Scientist: The target is a bacterial NAD dependent epimerase/dehydratase family protein: MGKQALIVGATGIVGTSLAEHLLTRGWEVSGLSRRPSDAIKGLVPIAADLLDPSGLRAALERVRPTHLFFATWSRHPTEAENIRVNGAILRNLLDVLRPKESIEHFALVTGLKHYIGPFEA

The starting nanobody, numbered sequentially, is: QVQLQESGGGLVQAGGSLRLSCAASGRLFFIFNMGWYRQAPGKERELVATIKFNGRIKYADSVRGRFTIARDNAKNTVYLQMNSLNPEDTAVYYCNAKVPSLYGPGILSYWGQGTQVTVSS

This is the structural model for those sequences.
């Protein structure tokens, strides 16, 4: 199986740059967002609300990524709410993708470690 | 900082069993690759077992068949069941949590304080 990336947040600056880079390197790349863009040639757009588990399952039915890149961070008024909401997003994604048994690599993109609760410096 | 707290170590006779636990503070435990490492006096720290965020498990050859790693994401806890212990298993056992990051050091990695396991002949 070749390299197939699923980028969550592919319409942001970091996600777009990552998508373009991987496409140049011959990867298959899908971009997941609520409102996908068609601006990136070769990117397979996937539209879903990340907080809607059933919609997310339907949108990802035929997607079997080898690499999952989390390139988005939903900002909210408190750190506790940031952790809760972004944690729910990650949980929804992994609940759909883990049973597919395709993911070999998961990575956080950028320095988002400062927003993931106990890993705050 | 991430805090990892090991427990369950102690003194046990050869042939006996111990169960180590590692409780993680904070959120997003389910995205971490968890592991147990050990360091015997005068030796370098070595891998014992890992369990990735996707459930994939690896064991060192020296413990395969005798040790079992498991995780409980609801309790933010990883376990190491150690059976058929022998004196060569005597070491300080450390819990580790890792997640890859594309920027910075490349891997976010956190260690517990360690728990002593002593196996008498």
């Amino acid at each position: 199986m070749g390299k197939q990336a699923l980028i969550v947040g592919a319409t942001g600056i970091v996600g777009t740059s990552l998508a373009e880079h991987l496409l140049t390197r011959g990867w298959e790349v899908s971009g997941l967002s609520r409102r996908p863009s068609d601006a990136i040639k070769g990117l397979v757009p996937i539209a879903a609300d990340l907080l809607d588990p059933s919609g997310l399952r339907a949108a990802l039915e035929r997607v079997r990524p080898t690499h999952l890149f989390f390139a988005t961070w939903s900002r909210h008024p408190t750190e506790a709410e940031n952790i809760r909401v972004n944690g729910a997003i990650l949980r929804n994604l992994l609940d759909v993708l883990r049973p597919k048994e395709s993911i070999e690599h998961f990575a956080l993109v950028t320095g988002l470690k400062h927003y993931i609760g106990p890993f705050e410096a | 900082q991430v805090q990892l707290q090991e427990s369950g170590g102690g003194l046990v006779q050869a042939g006996g069993s111990l169960r180590l636990s590692c409780a993680a503070s904070g959120r997003l435990f389910f995205i971490f690759n968890m592991g147990w490492y050990r360091q015997a006096p005068g030796k370098e720290r070595e891998l014992v077992a890992t369990i990735k965020f996707n459930g994939r498990i690896k064991y060192a050859d020296s413990v395969r068949g005798r040790f079992t790693i498991a995780r409980d994401n609801a309790k933010n806890t990883v376990y190491l069941q150690m059976n058929s212990l022998n004196p060569e298993d005597t070491a300080v056992y450390y819990c580790n949590a890792k997640v890859p990051s594309l920027y910075g050091p490349g891997i976010l990695s956190y260690w517990g304080q360690g728990t002593q396991v002593t196996v008498s002949s």

Where do they meet?

Colleague: On a largely hydrophobic surface. Binder CDR1 lies against the target helix carrying Leu90 and Leu94, CDR2 meets the loop at Ile103, and CDR3 runs along the strand around Leu108. Every structure and binding effect here is computed, not measured.

Scientist: Take S101E and Y103G in CDR3. Ser101 grazes target Leu108, and Tyr103 rests on Val109 and Thr110. Does this design retain less affinity?

Colleague: Yes, less is predicted, with no reliable pose. Glycine removes a ring and loosens the backbone, which may cost packing.

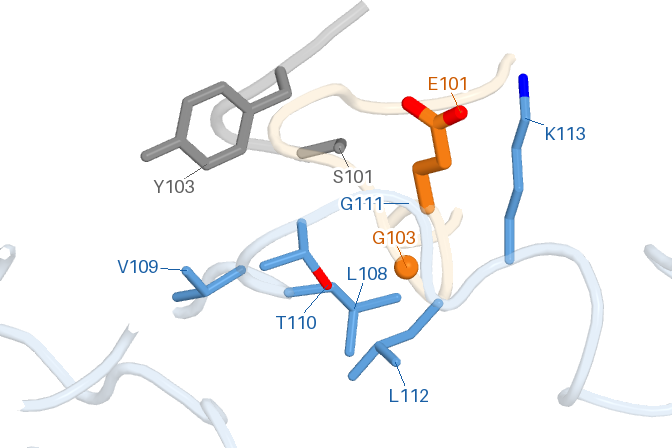
Y103G and S101E overlaid on the earlier pose near target Leu108 to Lys113, with old side chains gray, new ones orange and target residues blue. The close-ups each come from a single predicted structure, whose polar contacts are dashed; the description keeps to bonds found in a majority of the models.

Scientist: Now L28F, S101E and L102I. Leu28 in CDR1 brushes target Gly87, Leu90 and Ile116; Leu102 contacts Leu18, Phe69, Ala107 and Val109. Stronger or weaker?

Colleague: Neither; predicted binding is comparable. Phe28 packs against target Ile83, Gly87, Leu90 and Ile116, and Glu101 makes a backbone hydrogen bond with Leu108, but Ile102 keeps only Val109. Gains and losses may cancel.

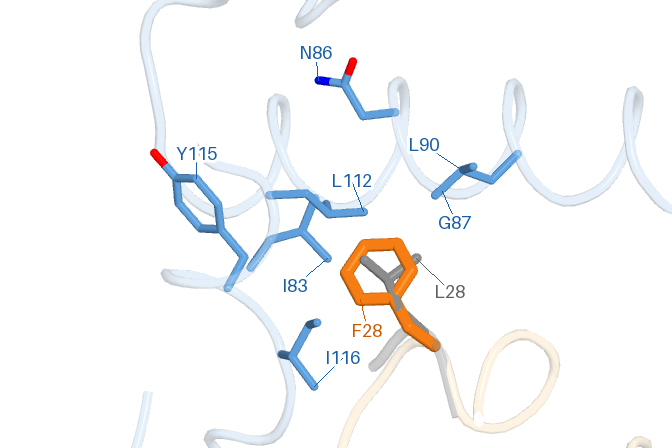
L28F beside target Ile83, Gly87, Leu90 and Ile116.

Scientist: Tell me whether L28K, S101R and L108D improve affinity. The binder's own Leu108, in CDR3, leans on target Lys113.

Colleague: No, predicted affinity drops sharply, and the pose is uncertain. Charges replacing two leucines may suit this greasy surface poorly.

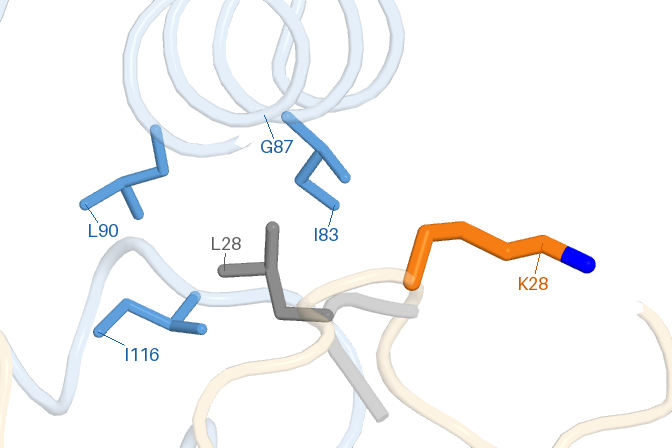
L28K overlaid on the earlier pose near target Ile83, Gly87, Leu90 and Ile116.

Scientist: True or false: L102G with Y103F, changing both residues that pack against target Val109, favors binding.

Colleague: False; it is predicted to be unaffected. Gly102 merely skims target Ala107, while Phe103 contacts Phe69 and Val109. The ring may partly cover for the missing leucine.

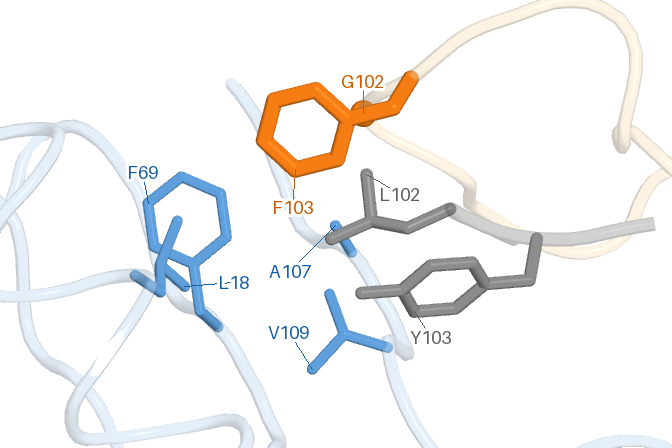
Y103F and L102G near target Leu18, Phe69, Ala107 and Val109, with the old binder overlaid on the new pose.

Scientist: Consider I31V, R56S and Y103R. Ile31 in CDR1 sits on target Leu90 and Phe106, and Arg56 in CDR2 grazes Glu101, Ile103 and Glu104. Is binding unchanged?

Colleague: No, it goes down in the prediction, without a dependable pose. Both designs lacking a ring at binder 103 fare worse, suggesting it matters, though neither isolates it.

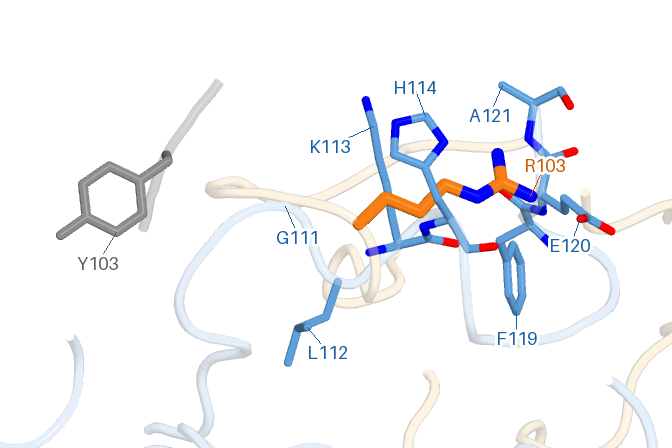
Y103R overlaid on the earlier pose near target Gly111 to His114 and Phe119.

Scientist: Would I regret ordering L28P with S101D? Both original residues touch the target only lightly.

Colleague: Probably; predicted binding is far worse, and no convincing pose emerges. Such light contacts don't explain that, but proline might distort CDR1.

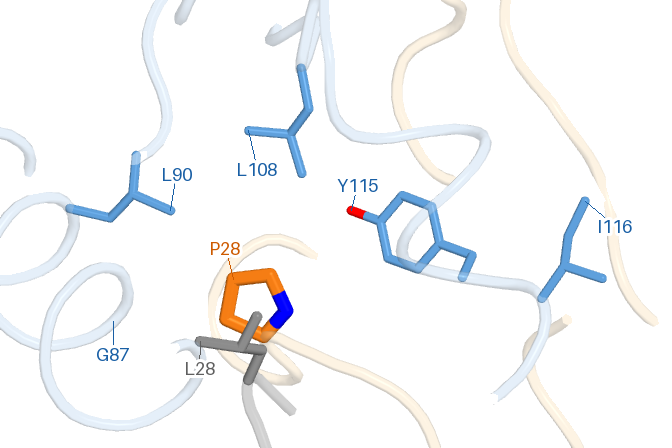
L28P near target Gly87, Leu90, Tyr115 and Ile116.

Scientist: Do I31W and S101Q, at the contacts with target Leu90, Phe106 and Leu108, leave less affinity?

Colleague: Yes, less is expected, and the placement is uncertain. Tryptophan may be too bulky between the target's helix and strand.

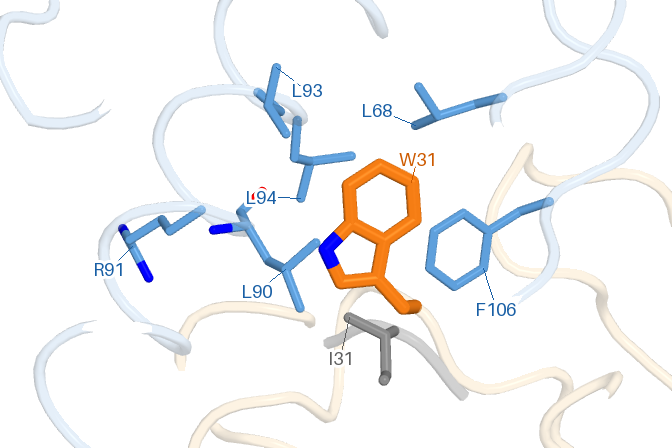
I31W near target Leu90, Leu94 and Phe106.

Scientist: Take R27W and F30W in CDR1. Arg27 lies on target Ile83, and Phe30 on Leu90, Arg91 and Leu94. Stronger or weaker?

Colleague: Much weaker, as modelled, with no trustworthy pose. Two large rings may crowd the helix.

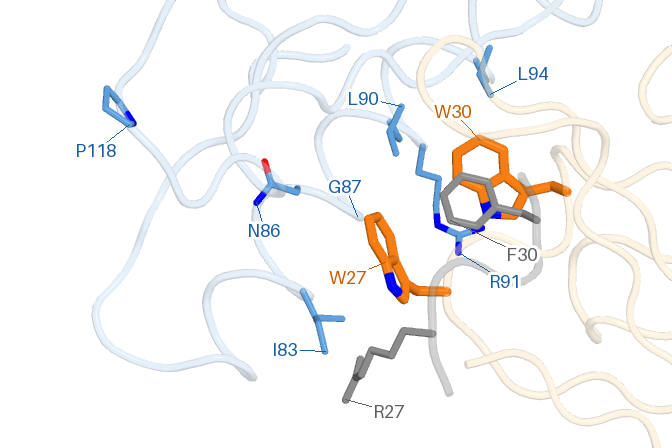
F30W and R27W near target Ile83, Leu90, Arg91 and Leu94.

Scientist: Does L28F with P100E improve affinity? Leu28 skims the helix, and Pro100 in CDR3 shares a backbone hydrogen bond with target Leu108.

Colleague: Yes, predicted affinity improves, making this the baseline. Phe28 packs against target Ile83, Gly87, Leu90 and Leu112. Glu100 keeps the backbone bond and adds Ala107. Binder Ile31 reaches target Leu108, and binder Val2 and Tyr103 gain hydrogen bonds. Fuller packing probably helps, but L28F also appeared in a neutral design, so it can't take sole credit.

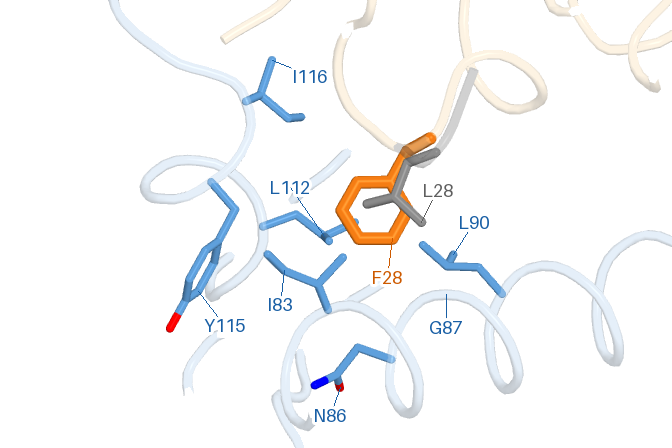
L28F beside target Ile83, Gly87, Leu90 and Leu112.

Scientist: True or false: I31M with E100M favors binding. Ile31 now contacts target Phe106 and Leu108, and Glu100 contacts Ala107 and Leu108.

Colleague: False; the prediction disfavors it, so the baseline stands. Met100 keeps the same contacts and Met31 adds target Leu90, Leu112 and Ile116, but binder Phe28 loses Leu90 and binder Phe32 loses Ile116. Methionine may simply displace its neighbors.

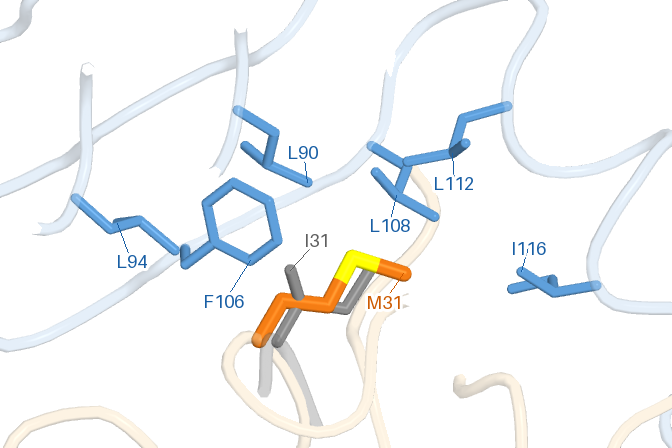
I31M among target Leu90, Phe106, Leu108, Leu112 and Ile116.

Scientist: Pair I31M with S101I instead, where serine grazes target Leu108 and Lys113. Is binding unchanged?

Colleague: Yes, predicted binding is about the same. Ile101 packs on both, while binder Phe28 and Phe32 lose the same contacts as before. Either Ile101 compensates, or E100M caused the previous drop.

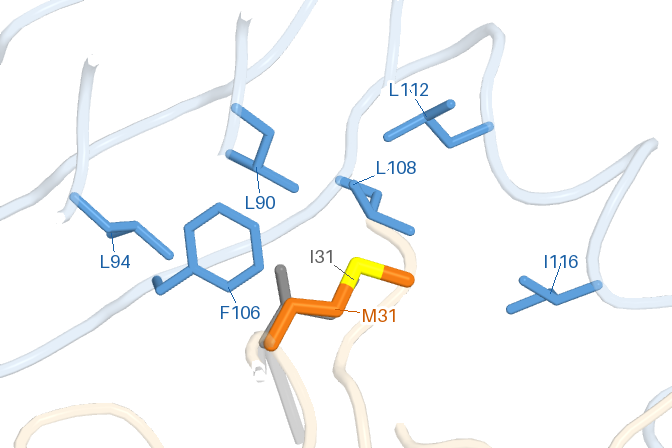
I31M among target Leu90, Phe106, Leu108 and Ile116.

Scientist: Would I regret ordering F30M, G55E and L102I? Phe30 covers target Leu90, Arg91 and Leu94, Gly55 in CDR2 has no stable contact, and Leu102 reaches Leu18, Phe69, Ala107 and Val109.

Colleague: No, predicted binding improves, and all three join the baseline. Glu55 rests against target Arg98, where opposite charges may help. Met30 gives up Leu90, which binder Ile31 picks up. Ile102 loses Leu18 but keeps the rest, including its backbone bond to Leu108. No substitution is isolated.

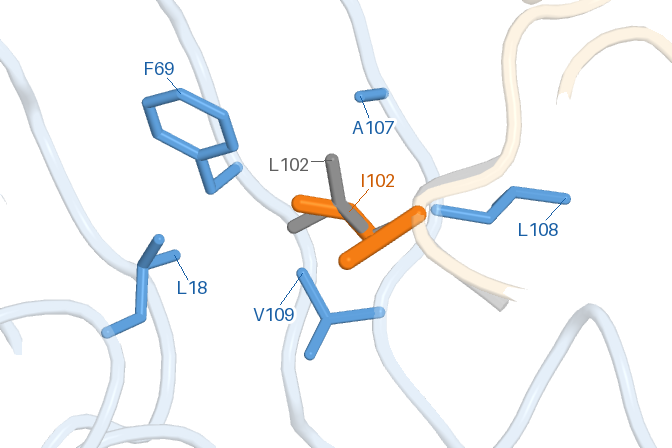
L102I beside target Leu18, Phe69, Ala107, Leu108 and Val109.

Scientist: Take R27A and M30V. Arg27 now forms a salt bridge with target Glu79 and contacts Ile83 and Tyr115; Met30 contacts Arg91 and Leu94. Is less affinity retained?

Colleague: No, more is predicted, and both carry forward. Ala27 keeps only Ile83, Val30 regains Leu90, and binder framework residues Asn73 and Asn76 hydrogen-bond to target Arg91. Smaller side chains may let the binder settle against the helix, outweighing the lost salt bridge.

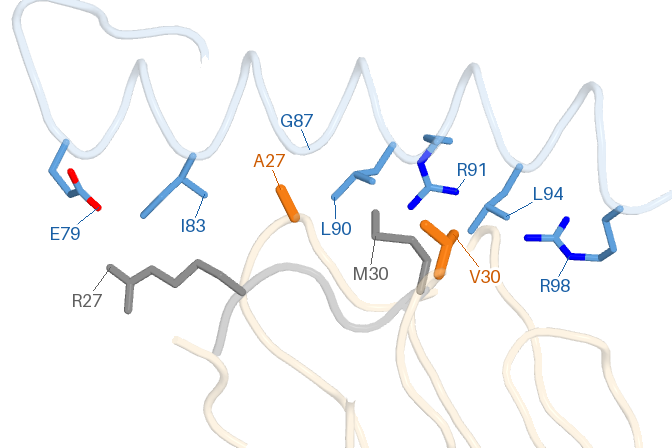
M30V and R27A near target Glu79, Ile83, Leu90, Arg91 and Leu94.

Scientist: What about F28R with I31L? Phe28 contacts target Trp73, Ile83, Asn86, Gly87 and Leu90, and Ile31 contacts Leu90, Phe106 and Leu108. Stronger or weaker?

Colleague: Far weaker in the prediction, with no reliable pose. As with lysine earlier, a charge at 28 probably suits this patch badly, though leucine's different branching at 31 could contribute.

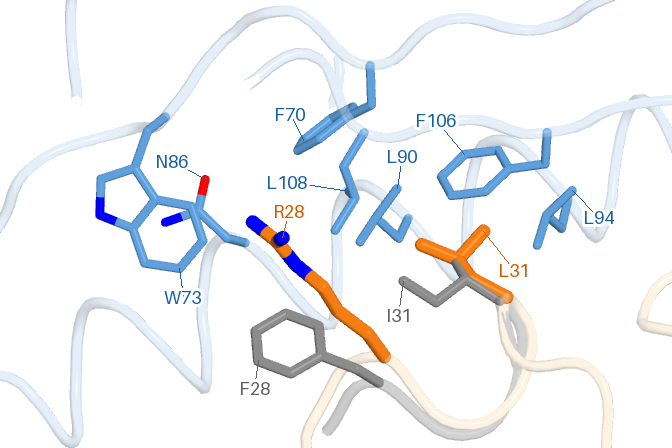
F28R and I31L overlaid on the earlier pose near target Trp73, Leu90, Phe106 and Leu108.

Scientist: Do F53N, S101G and P105I improve affinity? Phe53 in CDR2 lies across target Leu94 and Ile103 through Phe106. In CDR3, Ser101 and Pro105 both brush target Thr110.

Colleague: No, predicted affinity falls steeply, and the pose is uncertain. Small, polar asparagine probably can't replace the ring's broad packing, and the other substitutions may unsettle CDR3.

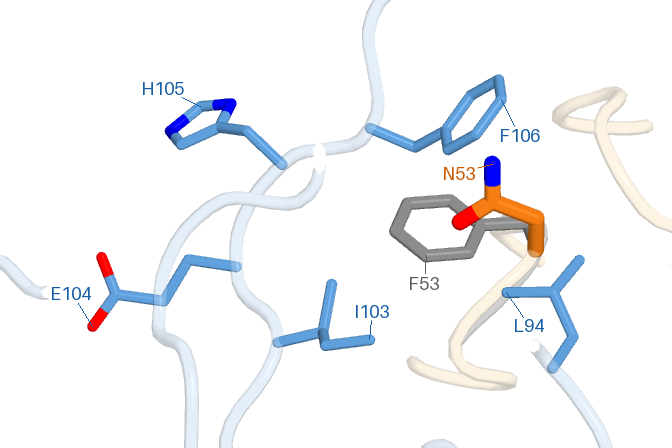
F53N near target Leu94 and Ile103 to Phe106.

Scientist: Which design is best overall?

Colleague: The one with R27A, L28F, F30V, G55E, P100E and L102I, predicted to bind far better than the start, with a confidently modelled interface: QVQLQESGGGLVQAGGSLRLSCAASGAFFVIFNMGWYRQAPGKERELVATIKFNERIKYADSVRGRFTIARDNAKNTVYLQMNSLNPEDTAVYYCNAKVESIYGPGILSYWGQGTQVTVSS

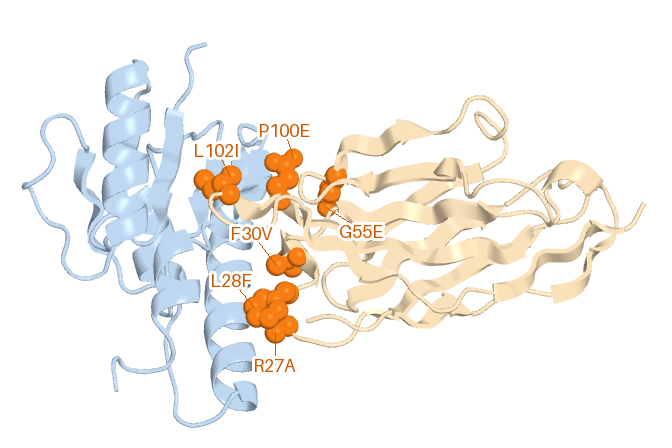
The final complex, with the target pale blue, the binder pale orange and side chains differing from the start as orange spheres.

Scientist: So what does this target want?

Colleague: The predictions favor well-fitted hydrophobic packing. Along the target helix, that means phenylalanine at binder 28, compact residues at 27 and 30, and isoleucine at 31 bridging target Leu90 and Phe106. In CDR2, they favor Phe53 over target Leu94 and Phe106, Asn54 bonding to target Ile103's backbone, and Glu55 beside target Arg98.

In CDR3, binder Val99 packs on the strand, Glu100 and Ile102 bond to target Leu108's backbone, and an aromatic at 103 covers target Val109. Binder 101 and 102 tolerate some variation.

The predictions argue against positive charge or proline at binder 28, tryptophan at 27, 30 or 31, and losing the rings at 53 or 103. Since substitutions always come in groups, each single-position preference remains an inference.